Q: The target, a DUF892 family protein from Alphaproteobacteria, is shown here, possibly as a single domain: MTDNIQEFATKARHTPTNKKLSDSQSDESRSLTEIMHRGIRKNGKFREKLTDYSHAFARGEKFDAMKAEMIIRDQFKEHYGETMNQMRLGLKERQENLPETAQKDAFEYARMIEPLIRDGDTMPFYRAYDYVGGALAEKLNITETGAKELMTMAYREIEGRELYDFGKALEKKFIVPEREAEQQAREVKREQTQSLKRT

The starting binder is a nanobody of 114 residues: QVQLVESGGGLVQAEGSLRLSCLVSGDAIDAVLRGWYRQAPGKQREFVARILGSYRTDYADSVRGRFTISKDNSKKTLYLQMGSLQPEDTAVYYCRLISRGDYWGQGTQVTVSS

This is the structural model for those sequences.
Amino acid sequence: MTDNIQEFATKARHTPTNKKLSDSQSDESRSLTEIMHRGIRKNGKFREKLTDYSHAFARGEKFDAMKAEMIIRDQFKEHYGETMNQMRLGLKERQENLPETAQKDAFEYARMIEPLIRDGDTMPFYRAYDYVGGALAEKLNITETGAKELMTMAYREIEGRELYDFGKALEKKFIVPEREAEQQAREVKREQTQSLKRT
Amino acid sequence: QVQLVESGGGLVQAEGSLRLSCLVSGDAIDAVLRGWYRQAPGKQREFVARILGSYRTDYADSVRGRFTISKDNSKKTLYLQMGSLQPEDTAVYYCRLISRGDYWGQGTQVTVSS
């Protein structure tokens, strides 16, 4: 029932959008459509970027900007099964009406950051935070920014400490020493190579 | 309650190929990480490859271009296709899944002879 938006958009892809586009124009507009989708999923915003990309597409292909915008909007709807504004409004509505389990989910996802940093991945906090936030956004079908805020608030309320401070402590414990050891090993190897060249 | 069972390990000659499988039992639809790690004798366990969320893949530099991670959600299986195998790839390979818990499989031995 709550299908992945990617799966829904993929199934809707069979609907033709604009048969007059050249292959190059179709490839560019598809790339712009994907960029618009990522931006909406990130923070729910699209209008300024759509204007900018419509003008850039129009200049490159010698359309007027209105036609360029229509092409991008049509391809977006074809690929994702809804308009950009429909997607934005759906994300906003879901974020304003989160289920009662959302705080528990957000806390459990925040806890997943530790093994990503600790266990040999050398993933810094900002990357782990972005990644886990993206996964929570997908689960709750809200923006990535909203999911990250929810994780941060849930962690603060339940643990009584800031998620950022916890993440930085993990980096200090597990990543900084490993990176320093690797740098020292490379310096030793470099000095050994230089010493051999002198002999 | 998630359990992971690896299979597909064995003995292979250098430059050969193997495909490892990891069968996931239990509910893991919400996994944030599905990955492969390995541990050679006397060494720390190291990252090999992972799928982050639904689609992002990441590889250790030592295996990039030779190994491919993939998944099949309908079969609840994570795969590692290993090509151009070298003796230094010899290790116990572990499947890992991070979801509501951090789960590890029992490991499968991969041995690459020269």

Where do they meet?

A: At a mostly helical site. Target Tyr109, Met112, Pro115, Leu116, Tyr131, Val132 and Ala135 offer nonpolar surface, alongside charged residues including Glu108, Asp119, Asp121, Arg127 and Glu138. Numbering is sequential along each chain, not an antibody scheme. Every residue discussed from 108 upward is the target's, and all lower numbers, including every edit, are the binder's. All structures and binding effects here are computed, not measured.

Q: With the starting binder as the parent sequence, what does p.Arg50Tyr/p.Leu52Tyr/p.Arg96Tyr do?

A: It gives a large predicted loss. In the parent sequence, CDR2's Arg50 forms a salt bridge with target Asp121, Leu52 rests against Tyr131, and CDR3's Arg96 pairs with Asp119. Neutral tyrosines cannot replace those charge pairs, which may explain why no reliable binding position emerges.

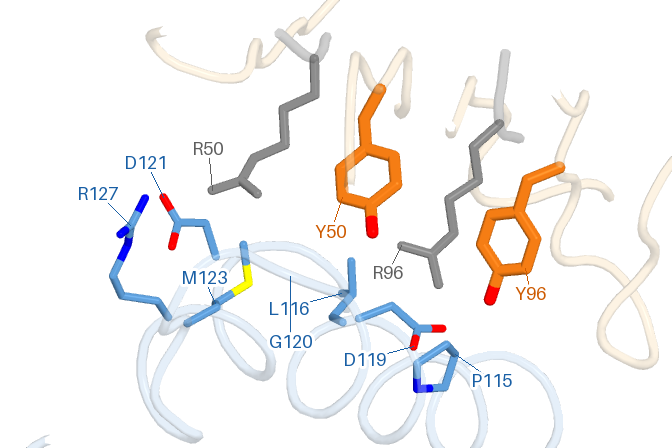
Edits p.Arg50Tyr/p.Arg96Tyr near target Asp119, Asp121 and Arg127, with old side chains gray, new ones orange and target residues blue. The close-ups each come from a single predicted structure, whose polar contacts are dashed; some don't hold up in repeat predictions, and the text doesn't count them.

Q: What about p.Ile51Val/p.Arg96Ser?

A: Computed binding goes down. Ile51 only grazes target Tyr131, whereas serine at 96 gives up the charge and reach that suit Asp119. That makes serine the likelier cause, though the edits come together and the new placement is uncertain.

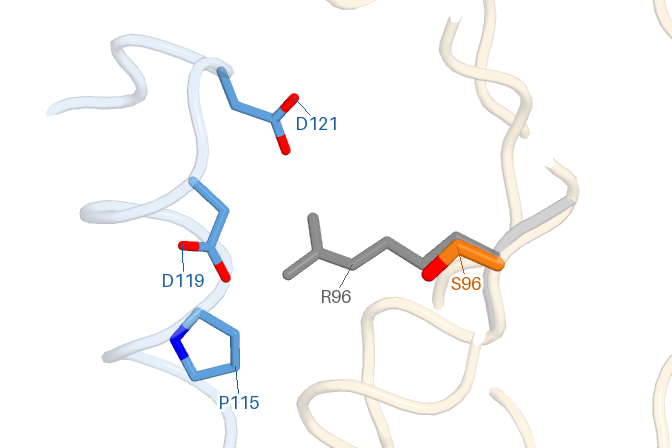
Edit p.Arg96Ser, overlaid on the parent pose, near target Pro115, Asp119 and Asp121.

Q: And p.Asp30Val/p.Arg96Leu/p.Ser99Arg?

A: This design is predicted to bind worse, and its position is unclear. Asp30 in CDR1 pairs with target Lys139, so nonpolar side chains at 30 and 96 remove salt bridges from both loops. Position 99, which just brushes Met112, also becomes bulky and charged.

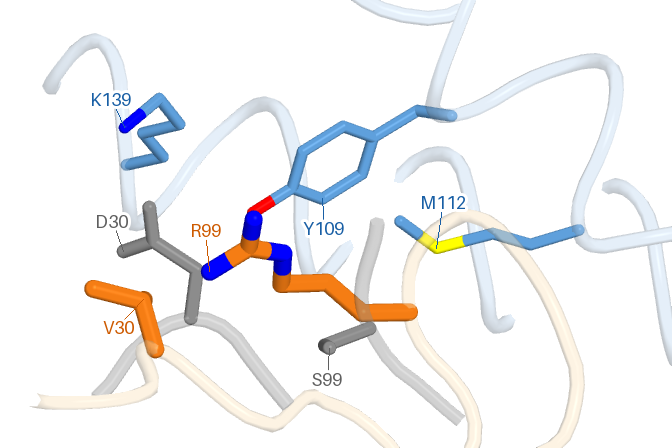
Edits p.Asp30Val/p.Ser99Arg, overlaid on the parent pose, near target Tyr109, Met112 and Lys139.

Q: How does p.Asp30Gln/p.Leu52Trp/p.Arg96Phe fare?

A: Predicted affinity falls sharply. Glutamine and phenylalanine lack the charges that pair with target Lys139 and Asp119, and tryptophan may be too large for Leu52's place against Tyr131. Without a dependable pose, these remain inferences.

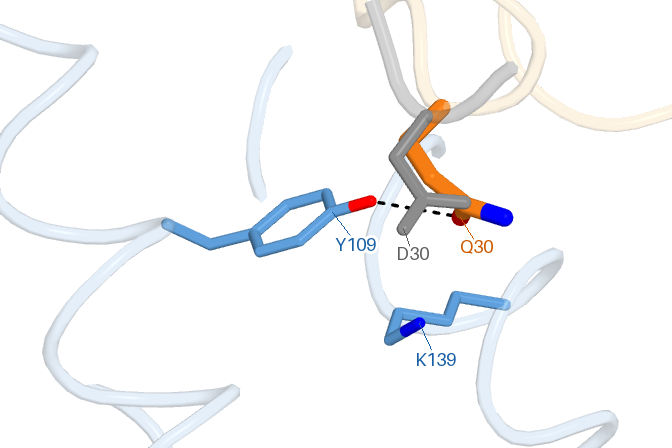
Edit p.Asp30Gln with target Tyr109 and Lys139.

Q: What happens with p.Asp30Glu/p.Gly53Glu?

A: The design is less likely to bind, by the model, and has no settled placement. Glutamate keeps the charge at 30 but lengthens the side chain. Gly53 hydrogen-bonds through its backbone to target Tyr131, and adding a side chain could disturb that close approach.

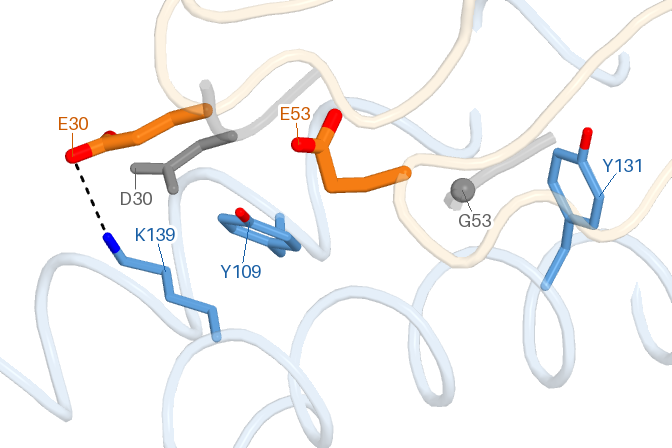
Edits p.Asp30Glu/p.Gly53Glu with target Tyr109, Tyr131 and Lys139.

Q: And p.Ile51Leu/p.Gly53Lys/p.Ser99Arg?

A: The result is a predicted loss, with the pose unresolved. Ile51 and Ser99 hardly touch the target, so attention falls on Gly53 beside Tyr131. Designs with either charge at 53 do worse, suggesting a need for glycine's small size or flexibility, though neither isolates the edit.

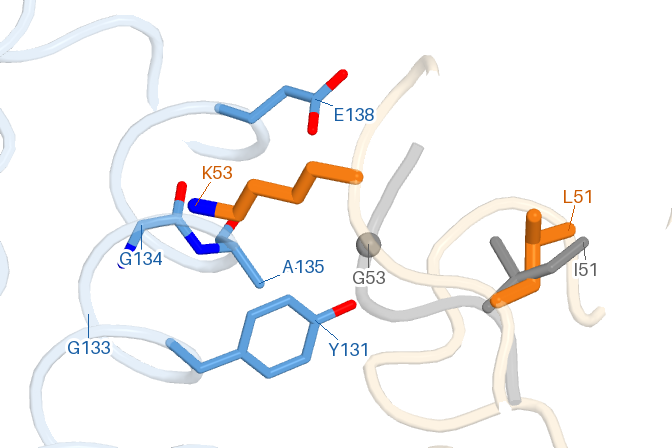
Edits p.Ile51Leu/p.Gly53Lys, overlaid on the parent pose, near target Tyr131, Ala135 and Glu138.

Q: What does p.Arg56Ala/p.Ser99Gly do?

A: Computed binding goes up, and this becomes the parent sequence. Arg56 packs against target Tyr131, while alanine only skims it; Gly99, like serine, scarcely meets Met112. Elsewhere, Asp30 gains a hydrogen bond to Tyr109, and Arg96 stops packing against Asp119. Smaller side chains may let the loops settle, but the contacts do not clearly explain the gain.

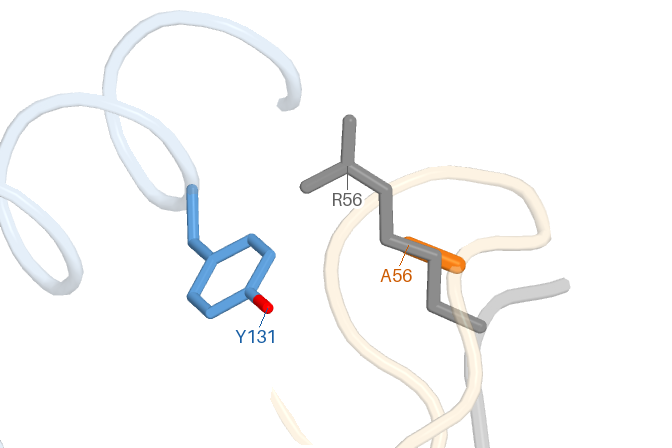
Edit p.Arg56Ala beside target Tyr131.

Q: From there, what about p.Arg50Leu/p.Leu52Val/p.Arg96Leu?

A: It is predicted to bind much worse, with no trustworthy pose. Leucine at 50 cannot pair with target Asp121, and valine shortens a side chain lying against Met123 and Tyr131. Arg96 only lightly touches Pro115 and Asp119 in this parent sequence, so the CDR2 edits may matter more.

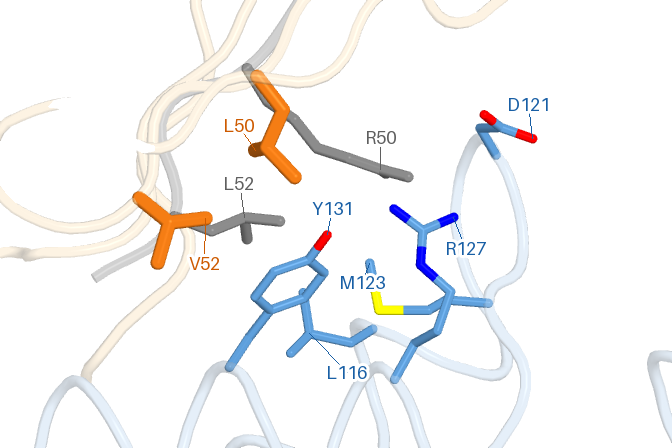
Edits p.Arg50Leu/p.Leu52Val, overlaid on the parent pose, near target Asp121, Met123 and Tyr131.

Q: How about p.Leu33Lys/p.Ala56Leu?

A: Predicted affinity drops steeply. Leu33 in CDR1 sits against target Leu116, a nonpolar partner that probably accommodates lysine's charge poorly. Leucine at 56 also restores bulk near Tyr131. The model cannot place this binder with confidence.

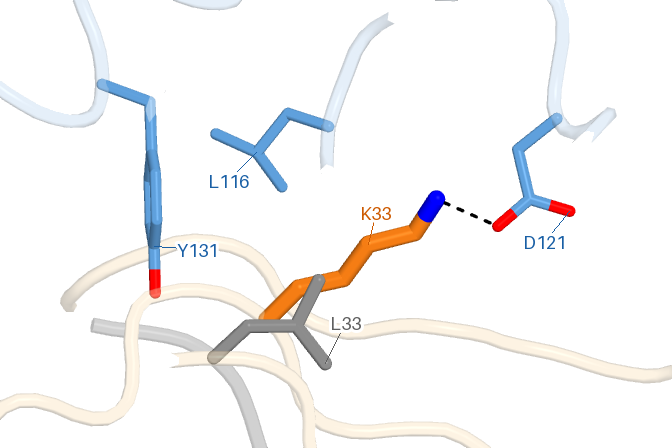
Edit p.Leu33Lys with target Leu116, Asp121 and Tyr131.

Q: And p.Arg34Pro/p.Ile98Tyr?

A: Computed binding goes down, and the pose is uncertain. Arg34 has no steady target contact, but proline restricts the backbone and could distort the end of CDR1. Ile98 in CDR3 packs against target Pro115, and this pairing cannot show how tyrosine alone would do there.

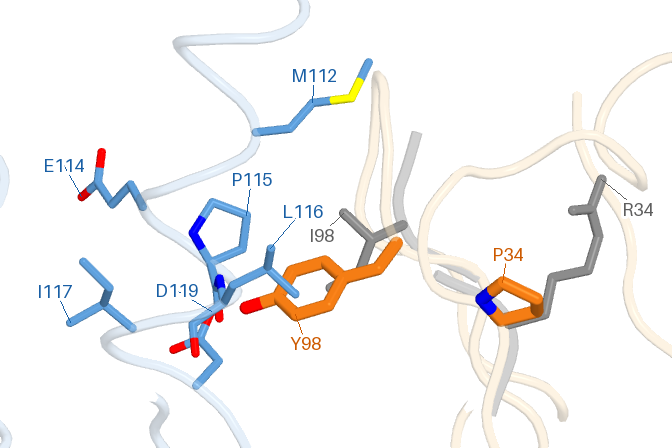
Edits p.Arg34Pro/p.Ile98Tyr, overlaid on the parent pose, near target Met112, Pro115 and Leu116.

Q: What comes of p.Leu33Ile/p.Ile98Phe/p.Gly99Ser?

A: A large predicted loss follows, without a clear placement. The side chains facing target Leu116 and Pro115 stay nonpolar but change shape, and serine returns near Met112. Isoleucine branches closer to the backbone than leucine and may fit Leu116 less well, though any of the edits could contribute.

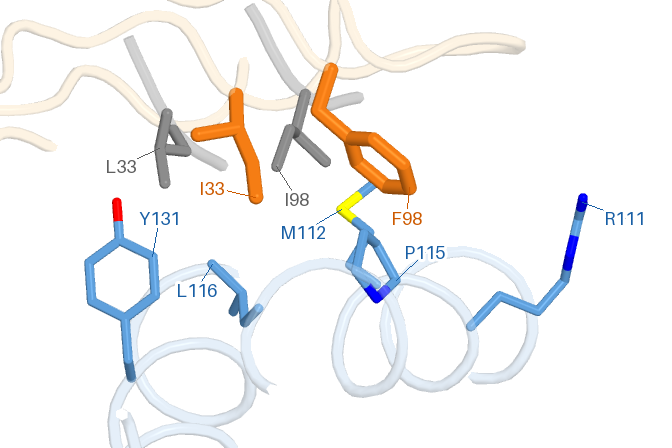
Edits p.Leu33Ile/p.Ile98Phe with target Met112, Pro115 and Leu116.

Q: What about p.Val32Leu/p.Ile98Tyr?

A: Predicted affinity rises greatly, making this the parent sequence. The binder takes a different pose. Val32 in CDR1 lies against target Tyr109, Met112 and Ala135, whereas the longer Leu32 meets Glu108, Tyr109 and Met112. Tyr98 keeps the contact with Pro115. Leu52 now nestles among Tyr109, Met112, Tyr131, Val132 and Ala135, so better nonpolar packing plausibly drives the gain. Tyr98 also appears in the loss with Pro34, so its effect seems to depend on accompanying edits.

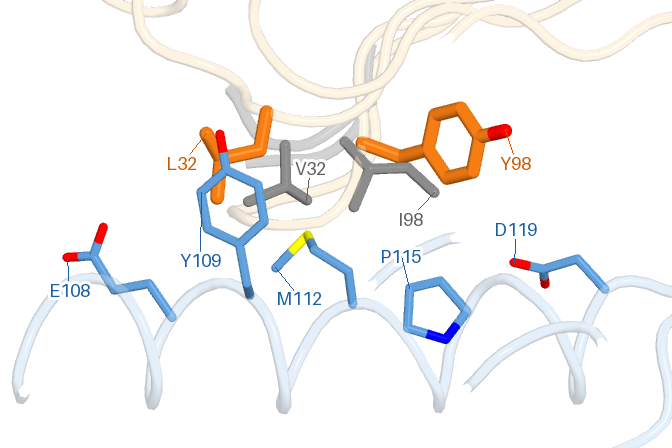
Edits p.Val32Leu/p.Ile98Tyr, with the old binder overlaid on the new pose, near target Glu108, Tyr109, Met112 and Pro115.

Q: How does p.Asp30Asn/p.Tyr55Ser/p.Gly101Arg compare?

A: It is far less likely to bind, by the model, and no firm pose emerges. In this parent sequence, Asp30 and Gly101 have no steady target contact, and Tyr55 in CDR2 just grazes Glu138. The contacts do not account for the loss.

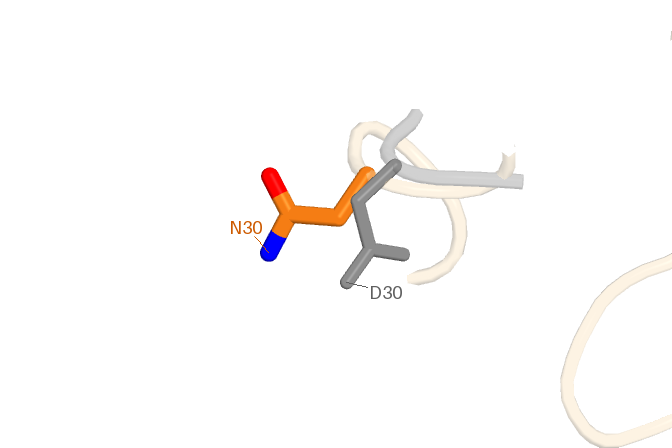
Edit p.Asp30Asn, overlaid on the parent pose, with no target residue close enough to draw.

Q: And p.Leu52Ile/p.Tyr55Ser?

A: Computed binding goes down sharply, and the pose shifts. Ile52 packs only against target Leu116 and Tyr131, giving up Tyr109, Met112, Val132, Ala135 and the backbone hydrogen bond to Tyr131. Arg50 loses its Asp121 salt bridge and Tyr131 packing, and Tyr37 its hydrogen bond to Asp121. Ser54 and Ser55 now hydrogen-bond to Glu138, Asp58 meets Met123, and Asp61 makes a backbone hydrogen bond to Asp121, apparently without compensating. Leucine's particular shape seems to matter.

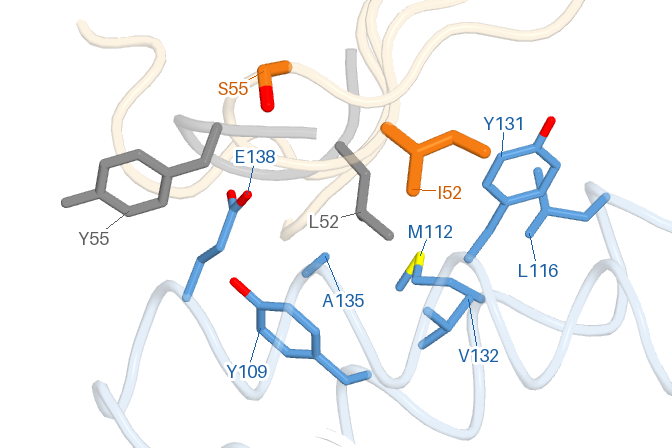
Edits p.Leu52Ile/p.Tyr55Ser with target Tyr109, Met112, Leu116, Tyr131 and Glu138.

Q: What does p.Arg96Asn/p.Tyr98Glu do?

A: It brings a heavy predicted loss and an unreliable pose. Asparagine cannot keep the salt bridge to target Asp119, and glutamate replaces the ring against Pro115. CDR3 thus turns more negative near an acidic residue, which probably works against binding.

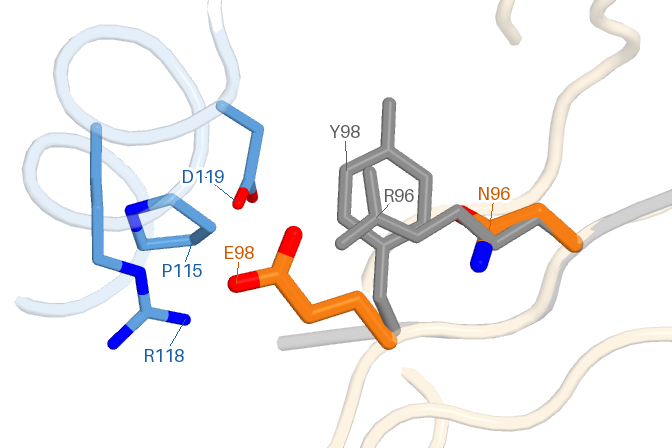
Edits p.Arg96Asn/p.Tyr98Glu, overlaid on the parent pose, near target Pro115, Arg118 and Asp119.

Q: How about p.Arg50Met/p.Leu52Phe?

A: The design is predicted to bind far worse, with its placement in doubt. Methionine could mimic Arg50's packing against target Leu116 and Tyr131, but not its salt bridge to Asp121. Phenylalanine's rigid ring may also fit poorly in Leu52's nonpolar niche.

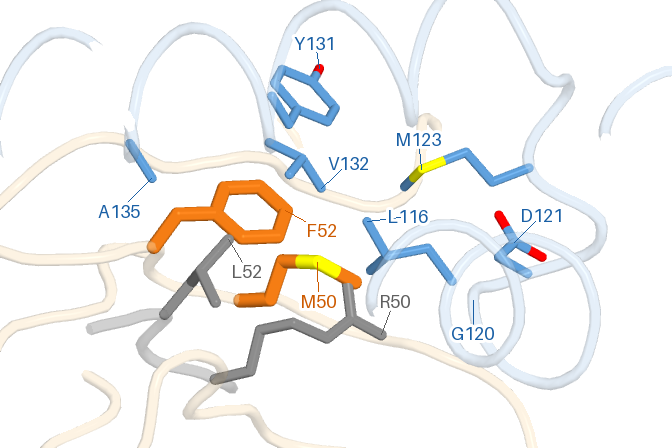
Edits p.Arg50Met/p.Leu52Phe, shown with target Leu116, Asp121, Tyr131 and Ala135.

Q: And p.Ser54Glu/p.Tyr55Ser/p.Gly101Arg?

A: There is a predicted gain, and these edits are kept. Ser55 hydrogen-bonds to target Glu138, which tyrosine only grazes, while positions 54 and 101 have no steady contact before or after. Tyr98 gains packing against Met112 as Leu33 loses it. The new bond may help, but it also forms in the Ile52 design, so it is not enough alone. Ser55 and Arg101 also accompany Asn30 in a large predicted loss, pointing to positions 30 and 54 for the difference, though contacts do not explain it.

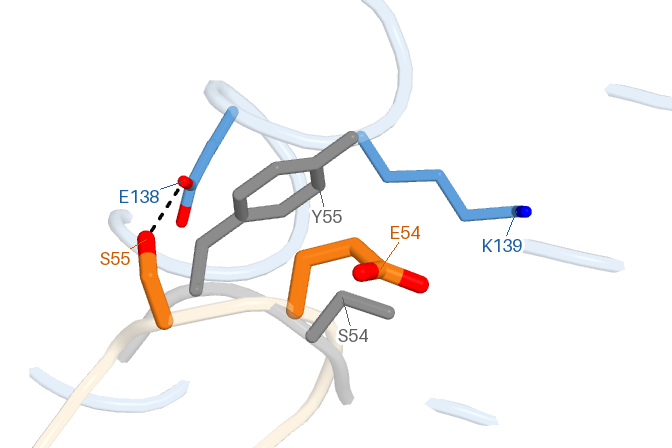
Edits p.Ser54Glu/p.Tyr55Ser with target Glu138 and Lys139.

Q: Which design is best overall?

A: That last one, with a confidently modelled interface and far better predicted binding than the start. It carries p.Val32Leu/p.Ser54Glu/p.Tyr55Ser/p.Arg56Ala/p.Ile98Tyr/p.Ser99Gly/p.Gly101Arg, and its sequence is: QVQLVESGGGLVQAEGSLRLSCLVSGDAIDALLRGWYRQAPGKQREFVARILGESATDYADSVRGRFTISKDNSKKTLYLQMGSLQPEDTAVYYCRLYGRRDYWGQGTQVTVSS

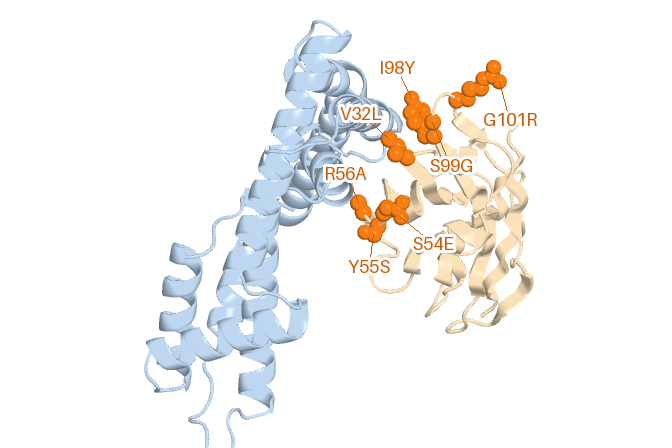
The final complex, with the target pale blue, the binder pale orange and side chains that differ from the start as orange spheres.

Q: What does this target want from a binder?

A: The predictions favor a well-fitted nonpolar core. Binder Leu52 sits among target Tyr109, Met112, Tyr131, Val132 and Ala135. Leu32 covers Glu108, Tyr109 and Met112, Leu33 meets Pro115 and Leu116, and Tyr98 lays its ring against Met112 and Pro115.

Around that core, they favor long positive side chains, with Arg50 pairing with Asp121 and Arg96 with Asp119, despite nearby target Arg118. Small residues suit CDR2's edge: Ser55 bonds to Glu138, and Ala56 touches Ala135 while its backbone bonds to Tyr131. Asp58 against Tyr131 and framework Phe47 against Asp121 add further packing.

Since every design combines edits, the cautions are inferences. The predictions argue against removing either arginine, reshaping Leu33 or Leu52 even to isoleucine, replacing Asp30 or Gly53, and putting proline at 34 or a negative charge at 98.